Interviewer: An aspartate on a loop of our target, the PTS system transporter subunit IIB from Actinomycetes, faces the nanobody's CDR2.

The target is: MASKAEKIVAGLGGLDNIEEIEGCITRLRTEVNDPELVDEAALKAAGAHGVVKMGTAIQVVIGTDADPIAAEIEDMM

The starting nanobody is: QVQLQESGGGLVQPGGSLRLSCAASGSVSSIDGTGWYRQPPGKQREWVATIFATGTIKYADSVKGRFAISRDNAKNTVYLQMNDLKPEDTAVYYCNALLLLSSSWGQGTQVTVSS

Structure prediction before any mutation:
């Protein structure tokens, strides 16, 4: 079974698509290589309340577990 | 591991149509999305279209309205229907499967649009 962190990675286009990620209170602030590989529907299914795309900068509003989720994703990197 | 095999390339006149197939085998349930890329002669590989496991579909601007991507889950195959082909569509077309930790590529299929 995929964890919440793994589902978020899949929605961001896979680990190879994530250049940077950090938690900021309730948001995951990410930099991705190719924003066309970001699947907003998958991110919402993973528990995101919102997704903000500004070019290659993708913010995922996930809730108060943003910091531990970011740490899990960084450990995969 | 996921293995991808492209087929359906060939020689076609401008305005013609081709349908490419990308058959997946191995750990197919782990595929989060399947995309098509192309590499024109002497140029860098460029993204064409992606269909995600969620059903979301995205296209490059250069092919919107002419190309259609679709998926047959029973056959683990993704198709790229290419209509109104132009000489600039000439390229080797590659299938790519998005996986959690990496991606998997096919060997490519040549499409030549000759005026």
């Amino acid at each position: 079974m995929a964890s919440k962190a793994e589902k978020i990675v899949a929605g961001l286009g896979g680990l190879d698509n994530i250049e940077e990620i950090e938690g900021c209170i309730t948001r995951l602030r990410t930099e991705v290589n190719d924003p066309e590989l970001v699947d907003e529907a998958a991110l919402k299914a993973a528990g995101a309340h919102g997704v903000v795309k500004m070019g290659t900068a993708i913010q995922v509003v996930i809730g108060t577990d943003a910091d531990p989720i970011a740490a899990e994703i960084e450990d995969m990197m | 591991q996921v293995q991808l095999q492209e087929s359906g390339g060939g020689l076609v006149q401008p305005g013609g149509s081709l349908r490419l197939s990308c058959a997946a085998s191995g750990s197919v349930s782990s595929i989060d999305g399947t995309g098509w890329y192309r590499q024109p002669p002497g140029k860098q590989r460029e993204w064409v279209a992606t269909i995600f496991a969620t059903g979301t579909i995205k296209y490059a601007d250069s092919v919107k309205g002419r190309f259609a991507i679709s998926r047959d889950n029973a056959k683990n195959t993704v198709y790229l229907q290419m209509n109104d082909l132009k000489p600039e569509d000439t390229a080797v077309y590659y299938c790519n499967a998005l996986l959690l930790l990496s991606s998997s590529w096919g060997q490519g299929t040549q499409v030549t649009v000759s005026s």

What holds them together?

Designer: All structures and outcomes here come from computed predictions, not measurements. Numbering sequentially along each chain, binder T54 and T56 hydrogen-bond to that aspartate, D39. Binder F52 and L98 flank target L37, while binder L100 rests against a helix. Each design is compared with its parent, the best so far.

Interviewer: Is L100I, in CDR3, a gain, a loss or neutral for binding?

Designer: A predicted loss. Leucine lies against target E6 and V9, and its backbone hydrogen-bonds to that of target L15. Isoleucine yields no reliable pose; branching nearer the backbone may fit poorly.

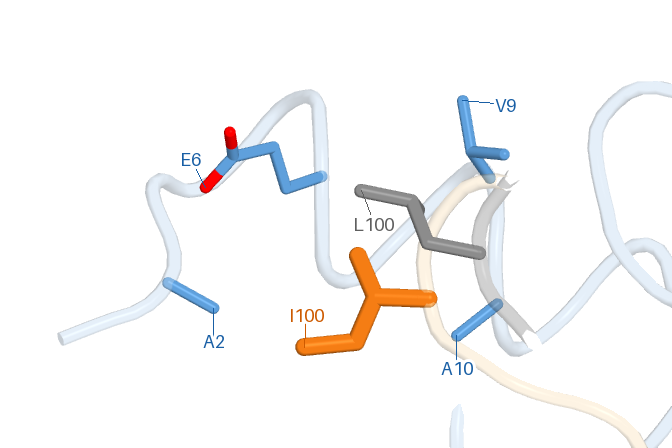
L100I by target A2, E6, V9 and A10, with the old side chain gray, the new orange and target residues blue. Each close-up shows one of several predicted models, with close polar atoms joined by dashes; only those that persist from model to model count as bonds in the text.

Interviewer: Is binding preserved with L101K, next door?

Designer: No, it's predicted to fall. Leucine grazes target L15 and D16, while lysine leaves the docking uncertain. Even this light contact may favor a nonpolar residue.

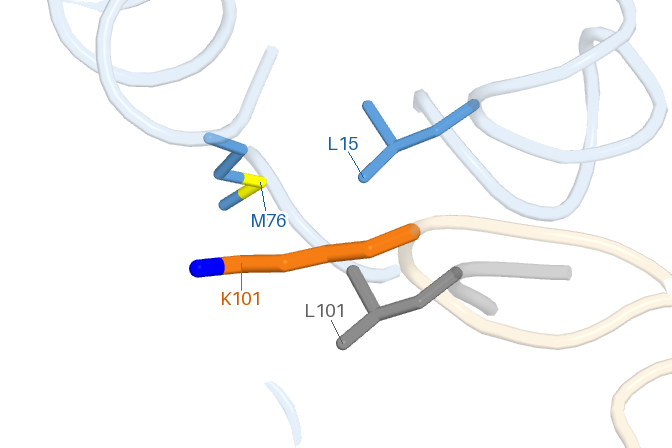
L101K with target L15 and M76.

Interviewer: Does F52A, in CDR2, give better affinity than the parent?

Designer: No, poorer predicted affinity. The ring covers target L37 and D39. Alanine gives no settled pose, probably because a methyl cannot replace that broad surface.

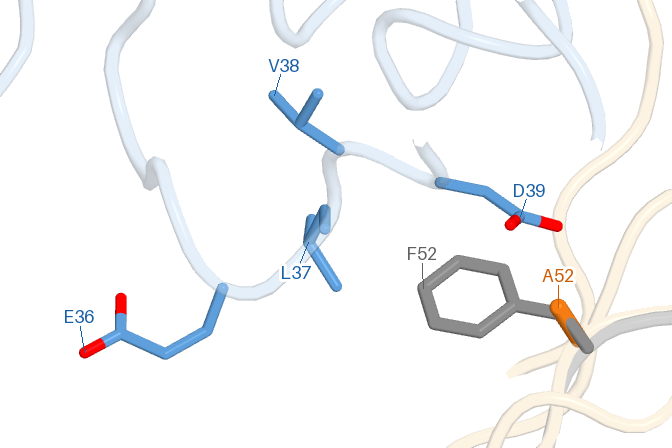
F52A laid onto the parent's pose, by target E36, L37, V38 and D39.

Interviewer: How would you label G33A, in CDR1?

Designer: A computed loss. Glycine has no consistent target contact and the alanine design cannot be placed reliably, so contacts don't explain it.

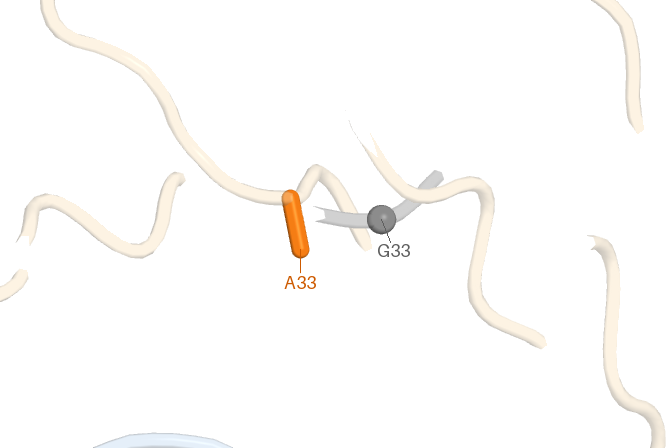
G33A, with no target residue near enough to draw.

Interviewer: Does binding hold up with L100H?

Designer: No, modelled binding drops. Leucine's fit against target E6 and V9 gives way to an uncertain pose. A polar ring may suit the valine less well.

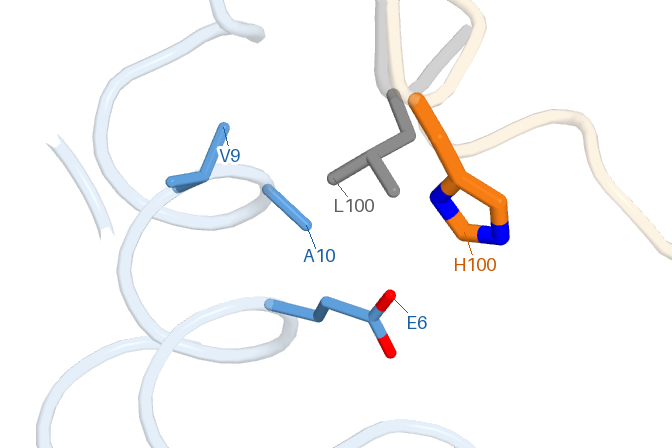
L100H laid onto the parent's pose, by target E6, V9 and A10.

Interviewer: Does T50L, in CDR2, improve affinity?

Designer: No, expected affinity is poorer. Threonine only brushes target L37, and leucine gives no dependable pose. Added hydrophobicity alone apparently isn't enough.

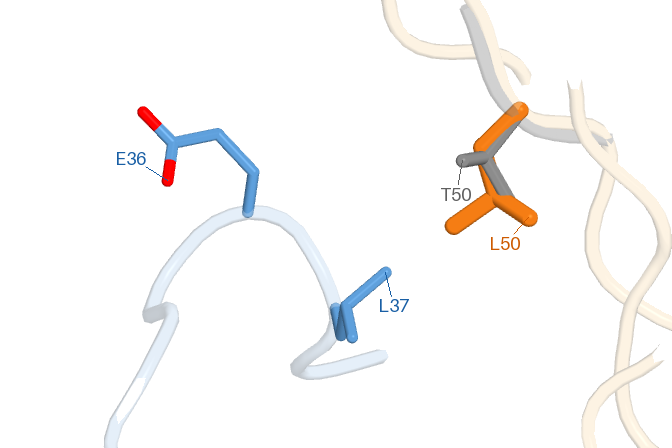
T50L laid onto the parent's pose, by target E36 and L37.

Interviewer: And T50R: gain, loss or neutral?

Designer: A predicted gain, making this the parent. Arginine rests against target L37, which threonine hardly reached, plausibly using its long hydrocarbon stem while its charge stays solvated. Binder L98 also picks up target G13, and binder L100 gains packing against target A10 as binder D32 loses it.

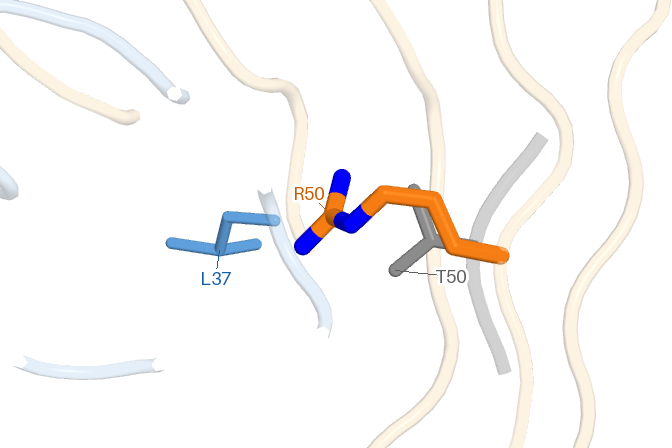
T50R with target L37.

Interviewer: Is binding preserved with L100K?

Designer: No, it's predicted to fall sharply. Leucine now covers target E6, V9 and A10; lysine leaves the pose unresolved. Although it could pair with the glutamate, burying its charge against the nonpolar residues is probably costly.

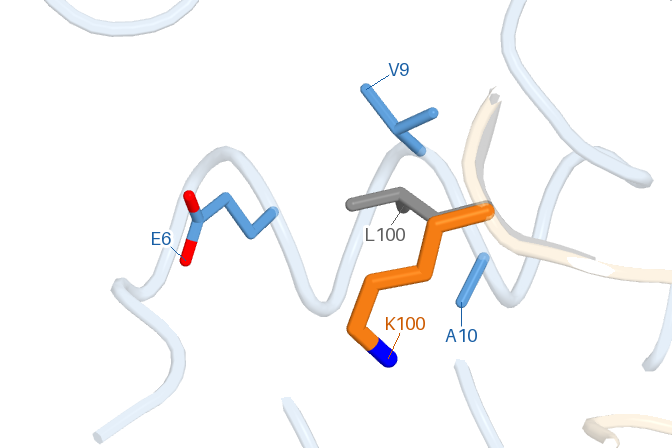
L100K with target E6, V9 and A10.

Interviewer: Does L98I, in CDR3, beat the parent's affinity?

Designer: No, computed affinity is far poorer. Leucine nestles against target G13, whereas isoleucine gives no trustworthy pose. Packing against glycine means fitting against backbone, which may demand leucine's particular shape.

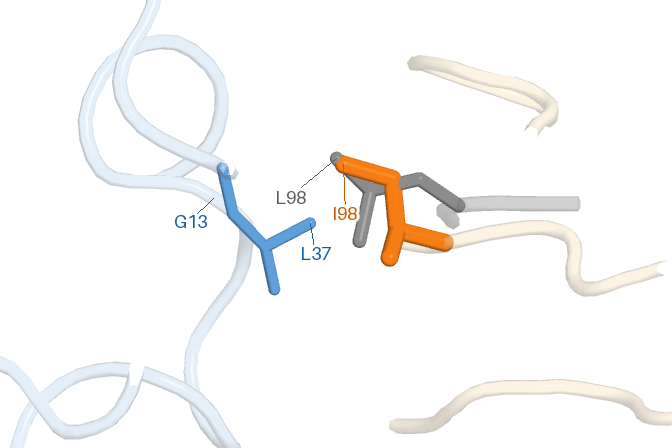
L98I with target G13 and L37.

Interviewer: What label does L100W get?

Designer: A large predicted loss. No clear arrangement replaces leucine's contacts with target E6, V9 and A10. Tryptophan is hydrophobic too, but probably too bulky here.

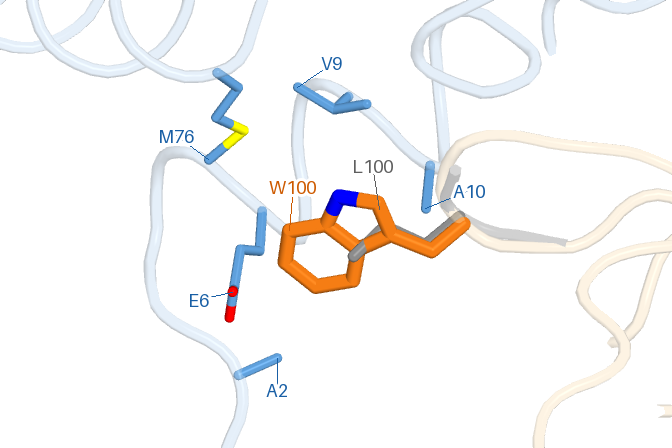
L100W laid onto the parent's pose, by target A2, E6, V9, A10 and M76.

Interviewer: Does S103Q, in CDR3, preserve binding?

Designer: It preserves and improves predicted binding, so it carries forward. Serine has no regular partner, while the longer glutamine just reaches target L37. So faint a contact may not fully explain the gain.

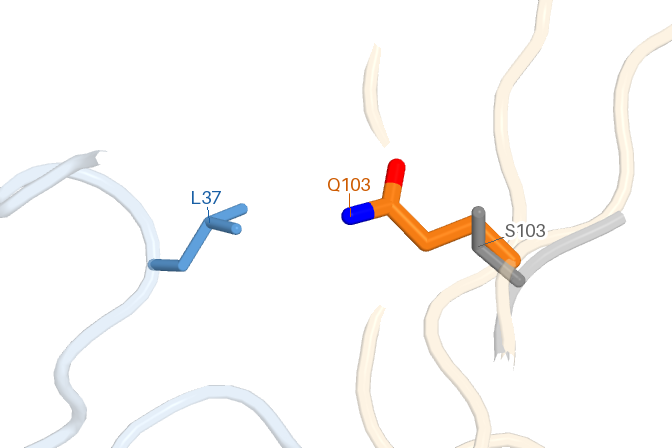
S103Q with target L37.

Interviewer: Does R50S give better affinity?

Designer: No, far poorer modelled affinity. Arginine lies against target L37, but serine meets target M54 in a different binding pose. That suggests the long side chain helps set the nanobody's orientation.

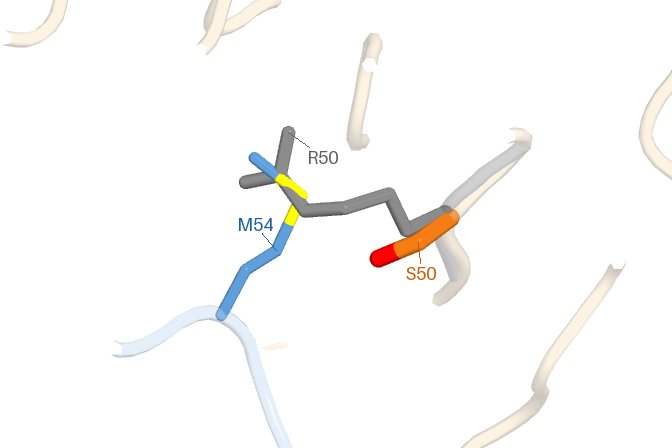
R50S with target M54, the parent laid onto the variant's pose.

Interviewer: How do you classify S102R, in CDR3?

Designer: As a predicted loss. Both residues merely skim target D16, so the opposite charges yield no evident salt bridge. Meanwhile binder K58 loses its hydrogen bond to the backbone of target P35 and its packing against target E36, which may contribute.

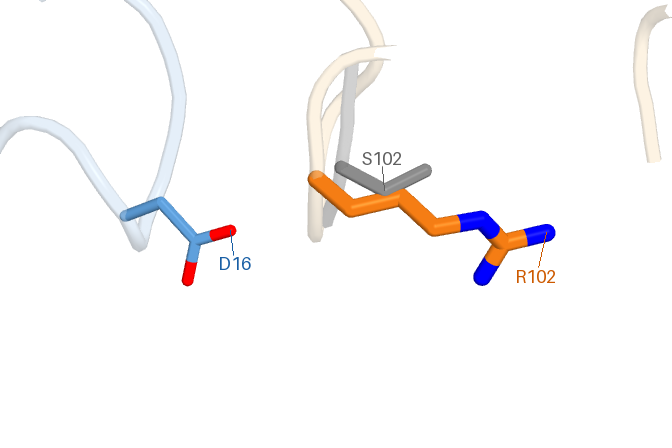
S102R with target D16.

Interviewer: Is binding maintained with F52L?

Designer: No, it's expected to be greatly reduced. In this parent, phenylalanine spans target L37, V38 and D39; leucine finds no convincing pose. With alanine also losing, the flat ring's size and shape seem to matter.

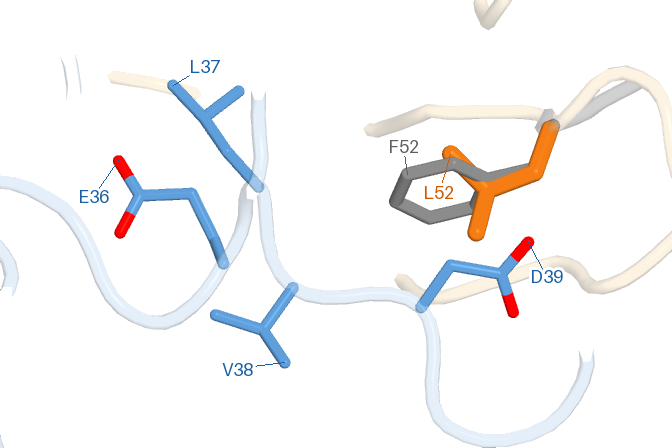
F52L laid onto the parent's pose, by target E36, L37, V38 and D39.

Interviewer: Does D32I, in CDR1, raise affinity over the parent?

Designer: Yes, predicted affinity is better, and the mutation stays. Aspartate scarcely meets target A10, whereas isoleucine sits against it, plausibly a better partner for a methyl group than a carboxylate is. The gain comes despite binder T54 losing its packing with target A41, and binder K58 its hydrogen bond to target P35.

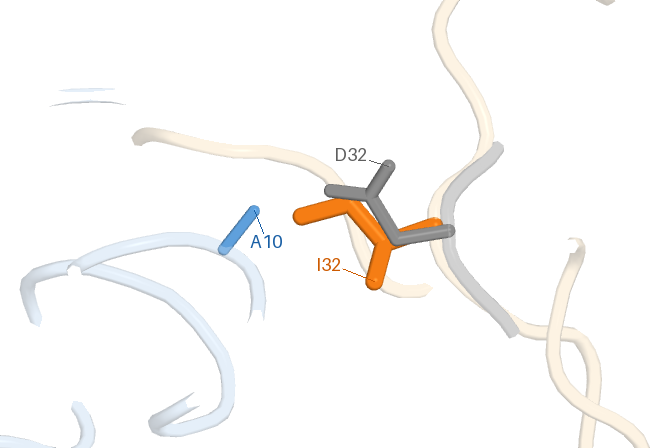
D32I with target A10.

Interviewer: Is K58W, in CDR2, a gain, a loss or neutral?

Designer: A computed loss. Lysine hydrogen-bonds to the backbone of target E36 and V38, though it sits near the like-charged target K53. Tryptophan just leans on E36. Those bonds probably outweigh any relief from repulsion.

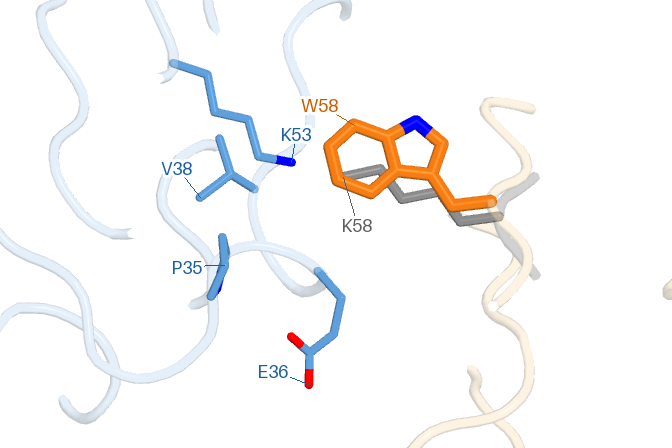
K58W with target P35, E36, V38 and K53.

Interviewer: Which design comes out best?

Designer: The one combining D32I, T50R and S103Q. It is predicted to bind far better than the start, with a confidently modelled interface.

Its sequence is: QVQLQESGGGLVQPGGSLRLSCAASGSVSSIIGTGWYRQPPGKQREWVARIFATGTIKYADSVKGRFAISRDNAKNTVYLQMNDLKPEDTAVYYCNALLLLSQSWGQGTQVTVSS

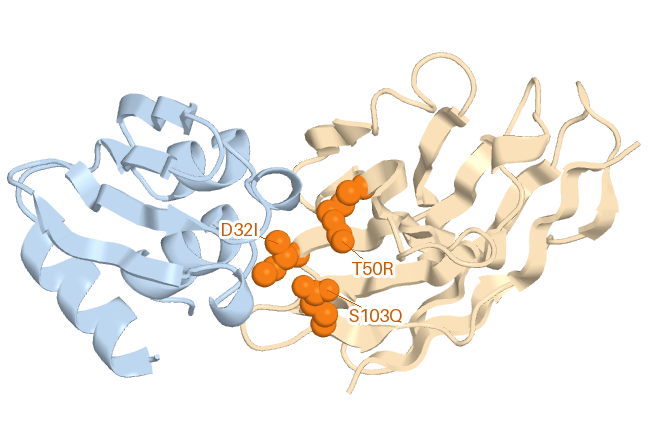
The final complex, target pale blue and binder pale orange, with the D32I, T50R and S103Q side chains as orange spheres.

Interviewer: What does this target want from a binder?

Designer: The predictions favor surrounding target L37 with the binder's aromatic F52, long R50 and leucine at 98, with glutamine at 103 on the fringe. Along target E6, V9 and A10, they favor leucine at binder position 100, joined by isoleucine at 32 against the alanine. Binder L101 covers target L15.

The favored design also keeps binder K58 bonded to the target backbone. Binder T54 and T56 hold target D39, and framework W47 lies against target E36, though no mutation tests these last positions.

The predictions argue against shortening binder residues 50 or 52, adding positive charge at 100 through 102, or trading lysine's hydrogen bonds at 58 for bulk. They also favor leaving glycine at 33. Hydrophobicity alone appears insufficient: rings are disfavored at 100, and even isoleucine is a poor substitute for leucine at 98 or 100.